Engineer: The target is the CRISPR-associated protein Cas2 from Bacillota, with this sequence: MTTYLISYDLMDKDKNYDGVAEAIKSCSTGVWCRPLASVFLIESYLSAQEISNAIKAKVDADDKWLVIEVKNNKYGVLKRDMWEYMNKNMFI

The starting minibinder is: GEEEESEYSPEDSNSPQYRLQRIGRQVVLRVRKKNREISREVDKLIGKIIYRAMKKGDYEKAEKLLKRLRDNPDPDEVLEILKAYLQ

The two are predicted to dock like this:
């Protein structure tokens, strides 16, 4: 199982954000979080390409996204419960 | 039912897909505790099983298999059963 950061930039801000979010969650092992509005961290059985293909099915030709494997070397400013979730459930 | 929007995954859900994802995770983690090298292959095979179940919209056989494997303490046996299932 691999942990990915997923970030996306949809050109139409009012369109299909929910579809993209559901596709990302569906690619997970059931372990995911959304630390920022357009950013997911997910644990997945899938390759980055397979996850990217699932996102592609939900977006328009002008939209952009990134799927990148990440390690447990993190720091920033987030809500305390978000840090607690990541530390308990992810990178195991 | 309808799910509330959340910032992280819920601990439980009635979704058959979600259950399958979580059970598969339990199998991988159990195997990894005993044999990390075998767990890497088990991870890949479970991913294939879940992907096929999602494509077909049919989770029942996969869920039964993964529940059985979750209870099996032998990494080599888990691996062989997964290989046989995917043939």

All structures and binding outcomes here are computed predictions, not measurements.

The first step is S9V+D43M. Binder loop residue Ser9 hydrogen-bonds to target Gly30, Trp32 and Tyr85, while Asp43, in helix 2, bonds to the backbone of target Met1. What happens?

Analyst: Predicted affinity falls, so the starting design remains the parent sequence. Val9 only rests against target Trp32, and Met43 against target Met1 and Tyr45. Losing the hydrogen bonds probably hurts, though either change could be responsible.

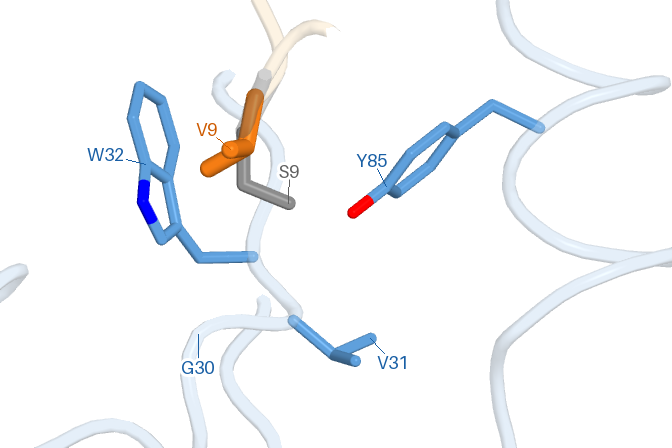
S9V beside target Gly30, Val31, Trp32 and Tyr85, with the old side chain gray, the new one orange and the target's residues blue. Dashes in these pictures mark polar contacts in a single prediction; the text follows the consensus of the predictions, so the two can differ.

Engineer: What about M54H? Binder Met54, in helix 2, lies against target Ser26.

Analyst: Predicted affinity rises, and His54 joins the parent sequence. It only grazes target Leu46 and Glu50, but binder Gln17 now reaches target Leu46 and Tyr18 meets target Ser26. The benefit may come from this resettling, although some hydrogen bonds disappear too.

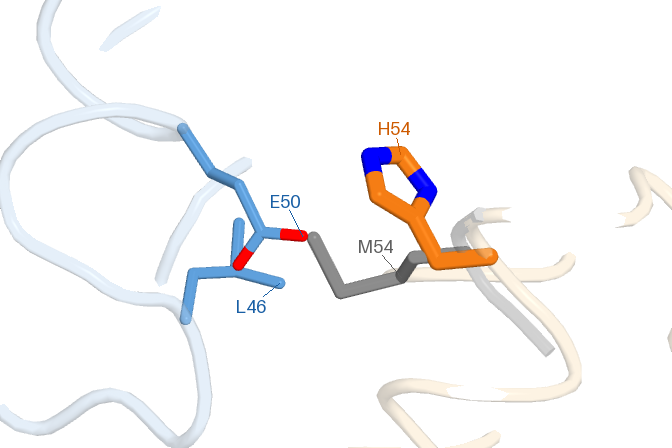
M54H near target Leu46 and Glu50, with the old binder overlaid on the new pose.

Engineer: Next is Q21R, in helix 1. Binder Gln21 hydrogen-bonds to target Ser44 and the backbone of Cys27, Ser28 and Tyr45.

Analyst: That decreases predicted affinity, and Gln21 stays. The pose shifts, with Arg21 contacting target Val31 and forming a salt bridge with Glu43. One charge pair apparently cannot replace the network made by an amide that both donates and accepts hydrogen bonds.

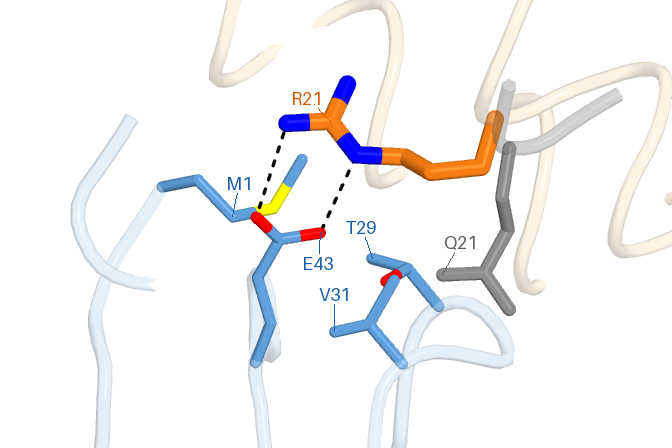
Q21R near target Met1, Thr29, Val31 and Glu43, with the old binder overlaid on the new pose.

Engineer: And E5I+R25I? Binder loop residue Glu5 just brushes target Lys79. Arg25, in helix 1, lies against target Met1, Thr29 and Val31, pairs with Glu43 and bonds to the Asn89 backbone.

Analyst: Predicted affinity falls sharply, and the pair is dropped. The variant has no reliable modelled placement, so its contacts are unknown. Losing arginine's reach and charge is the likelier cause, but the changes are not separated.

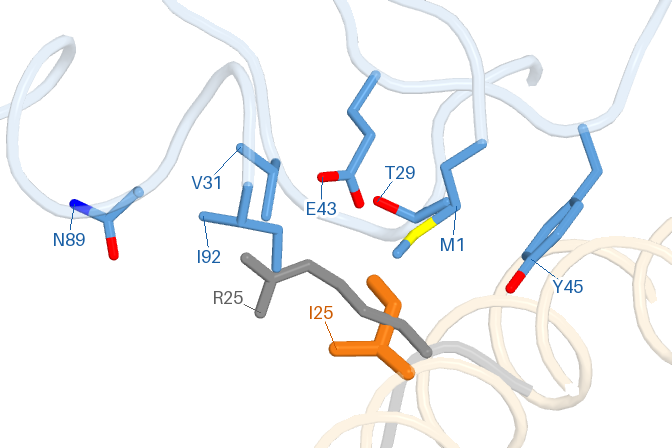
R25I overlaid on the earlier design's pose, near target Met1, Thr29, Val31, Glu43 and Asn89.

Engineer: How does Y51R fare? Binder Tyr51, in helix 2, has only a glancing contact with target Glu50.

Analyst: It increases predicted affinity and is carried forward. Arg51 hydrogen-bonds to the backbone of target Tyr45. A long, flexible donor seems able to reach a partner that the rigid ring misses.

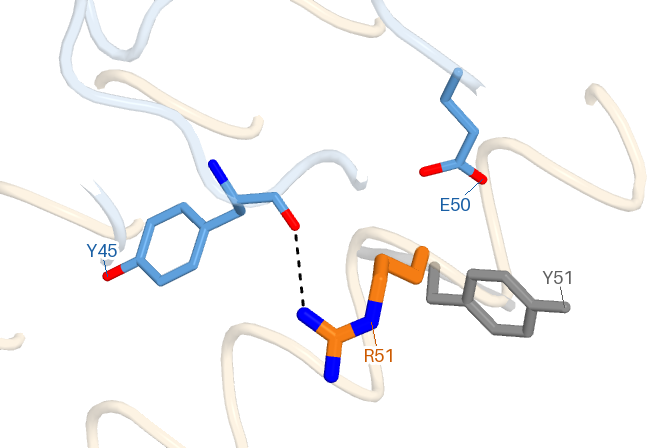
Y51R beside target Tyr45 and Glu50.

Engineer: Then comes Y18E, in helix 1, where binder Tyr18 covers target Ser26, Ser28 and Gly30.

Analyst: Predicted affinity is about the same, so the parent sequence keeps Tyr18. Glu18 still touches target Ser26 and Gly30, suggesting that this patch of small residues does not require an aromatic partner.

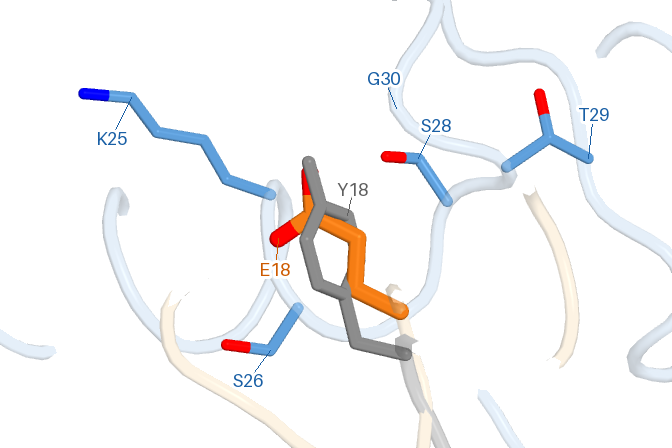
Y18E beside target Ser26, Ser28 and Gly30.

Engineer: What does D43S do? Binder Asp43 now sits against target Met1 and Tyr45, hydrogen-bonding to both.

Analyst: Predicted affinity decreases, and Asp43 is retained. Ser43 keeps the bond to the target's Met1 backbone but loses Tyr45. Serine is probably too short to bridge them, and it lacks aspartate's charged acceptor group.

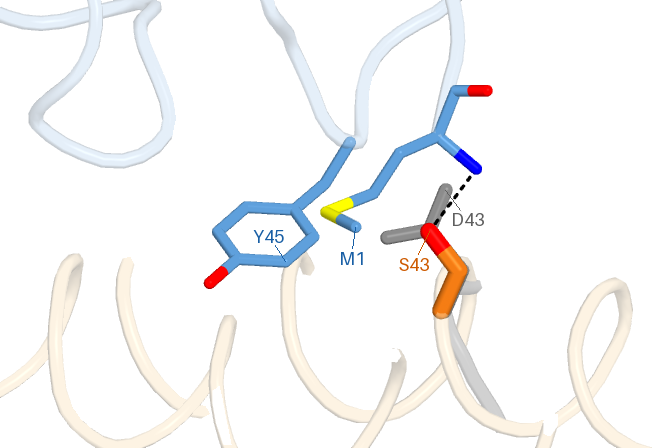
D43S near target Met1 and Tyr45, with the old binder overlaid on the new pose.

Engineer: Consider E7P+P10S, in the binder's opening loop. Glu7 makes a backbone-to-backbone hydrogen bond with target Arg34, and Pro10 leans on target Trp32.

Analyst: Predicted affinity holds roughly level, and neither change is adopted here. Pro7 preserves the backbone bond and touches target Met82, while Ser10 has no lasting contact. The gains and losses may cancel, or this loop may contribute little.

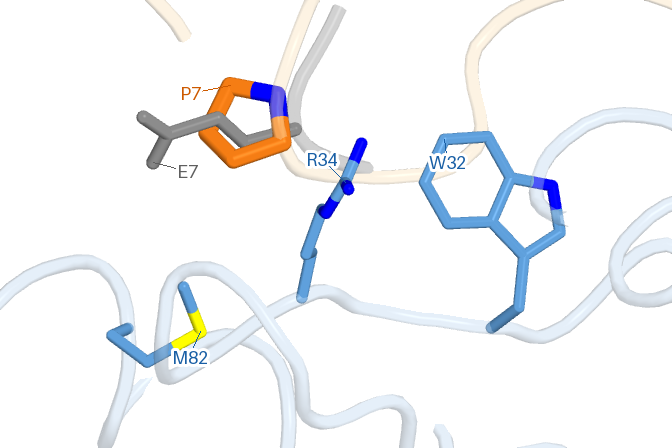
E7P near target Trp32, Arg34 and Met82.

Engineer: What about G24V+V28I, in helix 1? Binder Gly24 skims target Tyr45, and Val28 rests on target Met1.

Analyst: There is a large fall in predicted affinity, so both are discarded. Val24 presses against target Tyr45, Ile28 hardly reaches it, and both Ile28 and binder Arg25 are out of contact with target Met1. Added bulk may prevent the helix from seating closely, though neither change can be blamed alone.

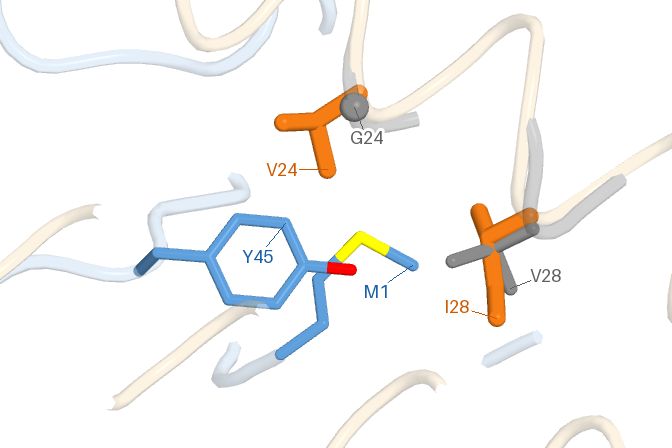
V28I and G24V beside target Met1 and Tyr45.

Engineer: Now Q21M+L29N, also in helix 1. Binder Gln21 bonds to target Cys27, Ser44 and Tyr45, and Leu29 sits against target Ile92.

Analyst: Predicted affinity decreases steeply, leaving the parent sequence as it is. Met21 fills the same region without hydrogen bonds, Asn29 loses contact, and binder Arg32 loses its bond to target Ile92. The pair plausibly mismatches both sites, putting a nonpolar group among polar ones and an amide beside a hydrophobic side chain.

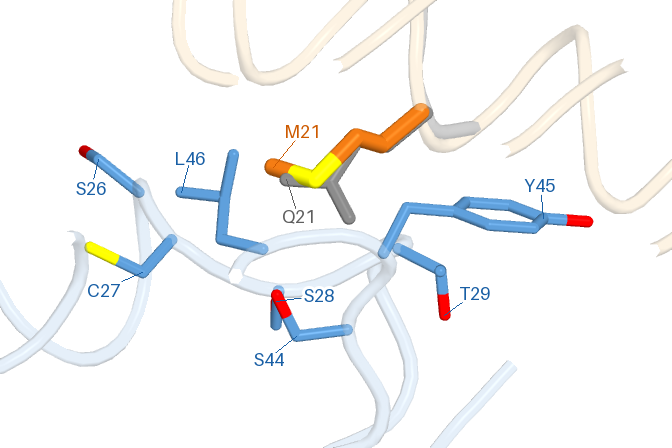
Q21M among target Cys27, Ser28, Thr29, Ser44, Tyr45 and Leu46.

Engineer: And D43K, replacing the binder aspartate that links target Met1 and Tyr45?

Analyst: Here predicted affinity falls a long way, and the change is rejected. Lys43 touches target Met1 and bonds to the Ile92 backbone, but gives up both original hydrogen bonds. Together with the serine result, this suggests that a short, acidic acceptor suits the site.

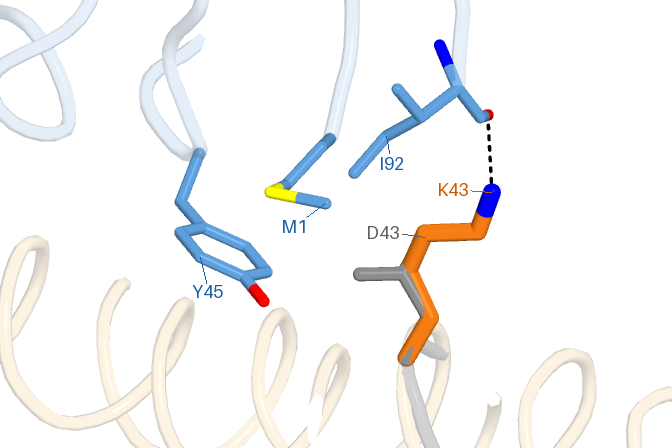
D43K beside target Met1, Tyr45 and Ile92.

Engineer: How about R25M+I50F? Binder Arg25 has its salt bridge to target Glu43 and its bond to Asn89, while Ile50, in helix 2, lies on target Tyr45.

Analyst: The pair is set aside because predicted affinity decreases. Met25 preserves arginine's packing but neither polar link, and Phe50 touches target Tyr45 and Leu46. Packing alone may be insufficient at position 25, though Phe50 could also contribute to the decline.

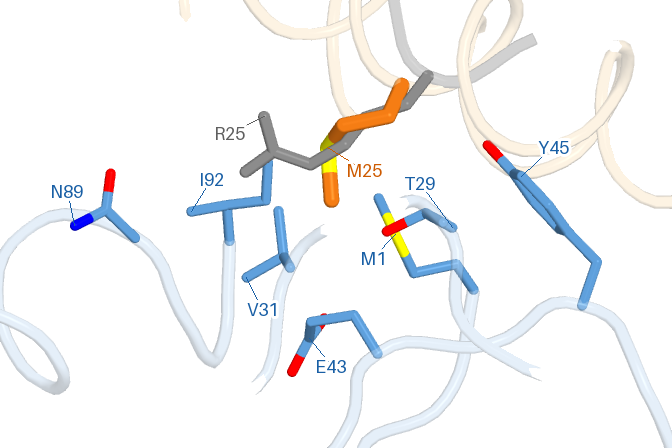
R25M near target Met1, Thr29, Val31, Glu43 and Asn89.

Engineer: Next is R51F. Binder Arg51 bonds to the backbone of target Tyr45.

Analyst: Predicted affinity falls, so Arg51 remains. Phe51 merely brushes target Glu50, as tyrosine does. Both rings miss the backbone bond, supporting it as the reason for arginine's advantage.

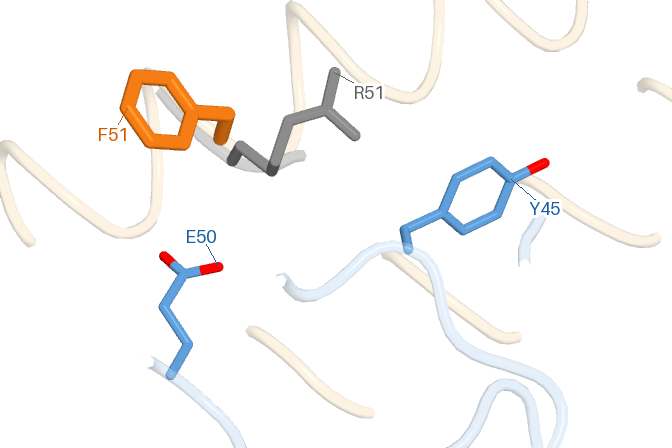
R51F beside target Tyr45 and Glu50.

Engineer: What of R32K, in helix 1? Binder Arg32 packs against target Ile92 and hydrogen-bonds to its backbone.

Analyst: Despite the conserved charge, predicted affinity decreases, and Arg32 stays. Lys32 keeps the bond but not the packing, and binder Gln17 loses its bond to target Ser26. Arginine's broad, flat tip may fit this spot better.

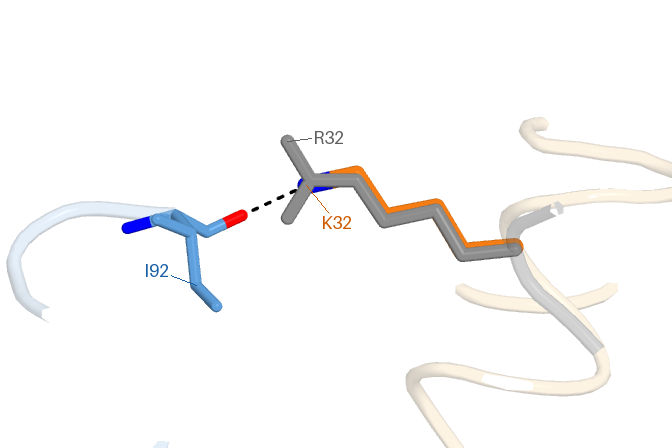
R32K beside target Ile92.

Engineer: Take E7P+N14M, in the binder's opening loop. Glu7 has its backbone bond to target Arg34, and Asn14 makes no consistent contact.

Analyst: Predicted affinity increases, and both enter the parent sequence. Neither new residue touches the target persistently, so the contacts do not explain the gain. E7P is level when paired with P10S, but neither pairing isolates a single change.

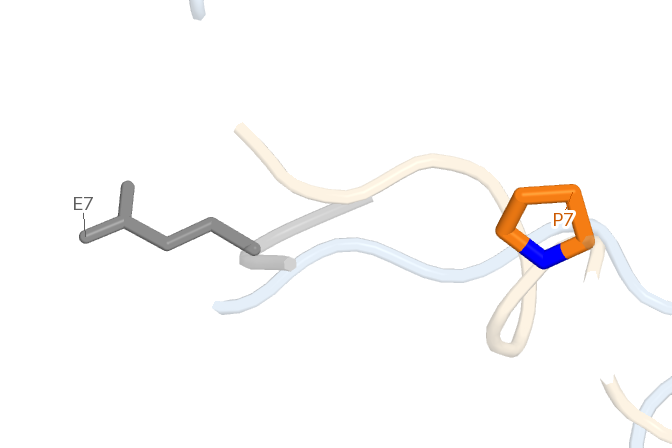
E7P with the old binder overlaid on the new pose and no target residue close enough to draw.

Engineer: And K55S+K83E? Binder Lys55, in helix 2, and Lys83, in helix 4, have no stable contact with the target.

Analyst: Predicted affinity is essentially unchanged, and the lysines stay. The replacements make no stable contact either, which probably explains the tolerance.

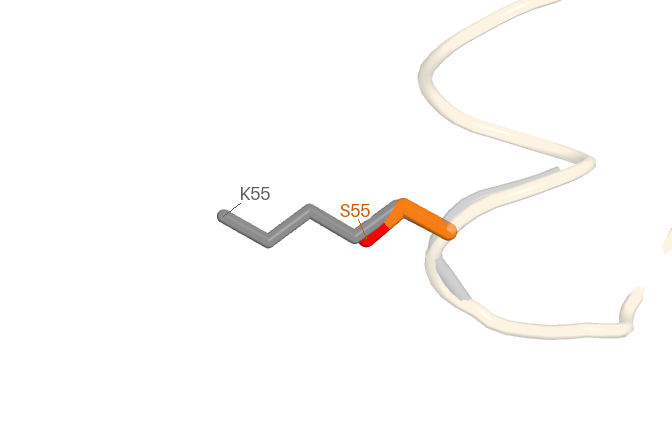
K55S, with no target residue close enough to draw.

Engineer: Which design is best overall?

Analyst: The one carrying E7P+N14M+Y51R+M54H, with a confidently modelled interface and predicted affinity far above the start: GEEEESPYSPEDSMSPQYRLQRIGRQVVLRVRKKNREISREVDKLIGKIIRRAHKKGDYEKAEKLLKRLRDNPDPDEVLEILKAYLQ

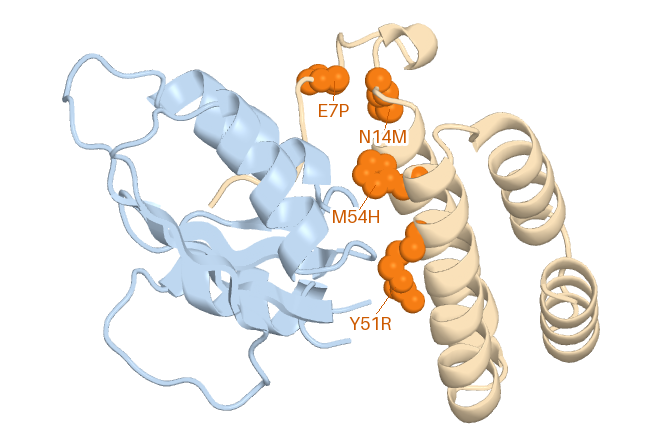
The whole final complex, with the target pale blue, the binder pale orange and side chains that differ from the start as orange spheres.

Engineer: So what does this target want from a binder?

Analyst: The predictions favor two helices that combine close packing with well-placed hydrogen bonds. On binder helix 1, they favor an amide at 21 for target Ser44 and the nearby backbone, and arginines at 25 for target Glu43 and Asn89 and at 32 for target Ile92. Paired changes also suggest keeping Gly24 and Val28 compact and Leu29 hydrophobic.

On binder helix 2, they favor Asp43 bridging target Met1 and Tyr45, Arg51 reaching the target's Tyr45 backbone, and His54 beside target Leu46 and Glu50. Binder Ile46 and Ile50 supply nonpolar packing against target Tyr45. Binder positions 18, 55 and 83 look tolerant, and the opening loop's role remains unclear.

The predictions argue against arginine at binder position 21, serine or lysine at 43, aromatic rings at 51 and lysine at 32, and more tentatively against crowding helix 1 or trading its polar links for hydrophobic contact.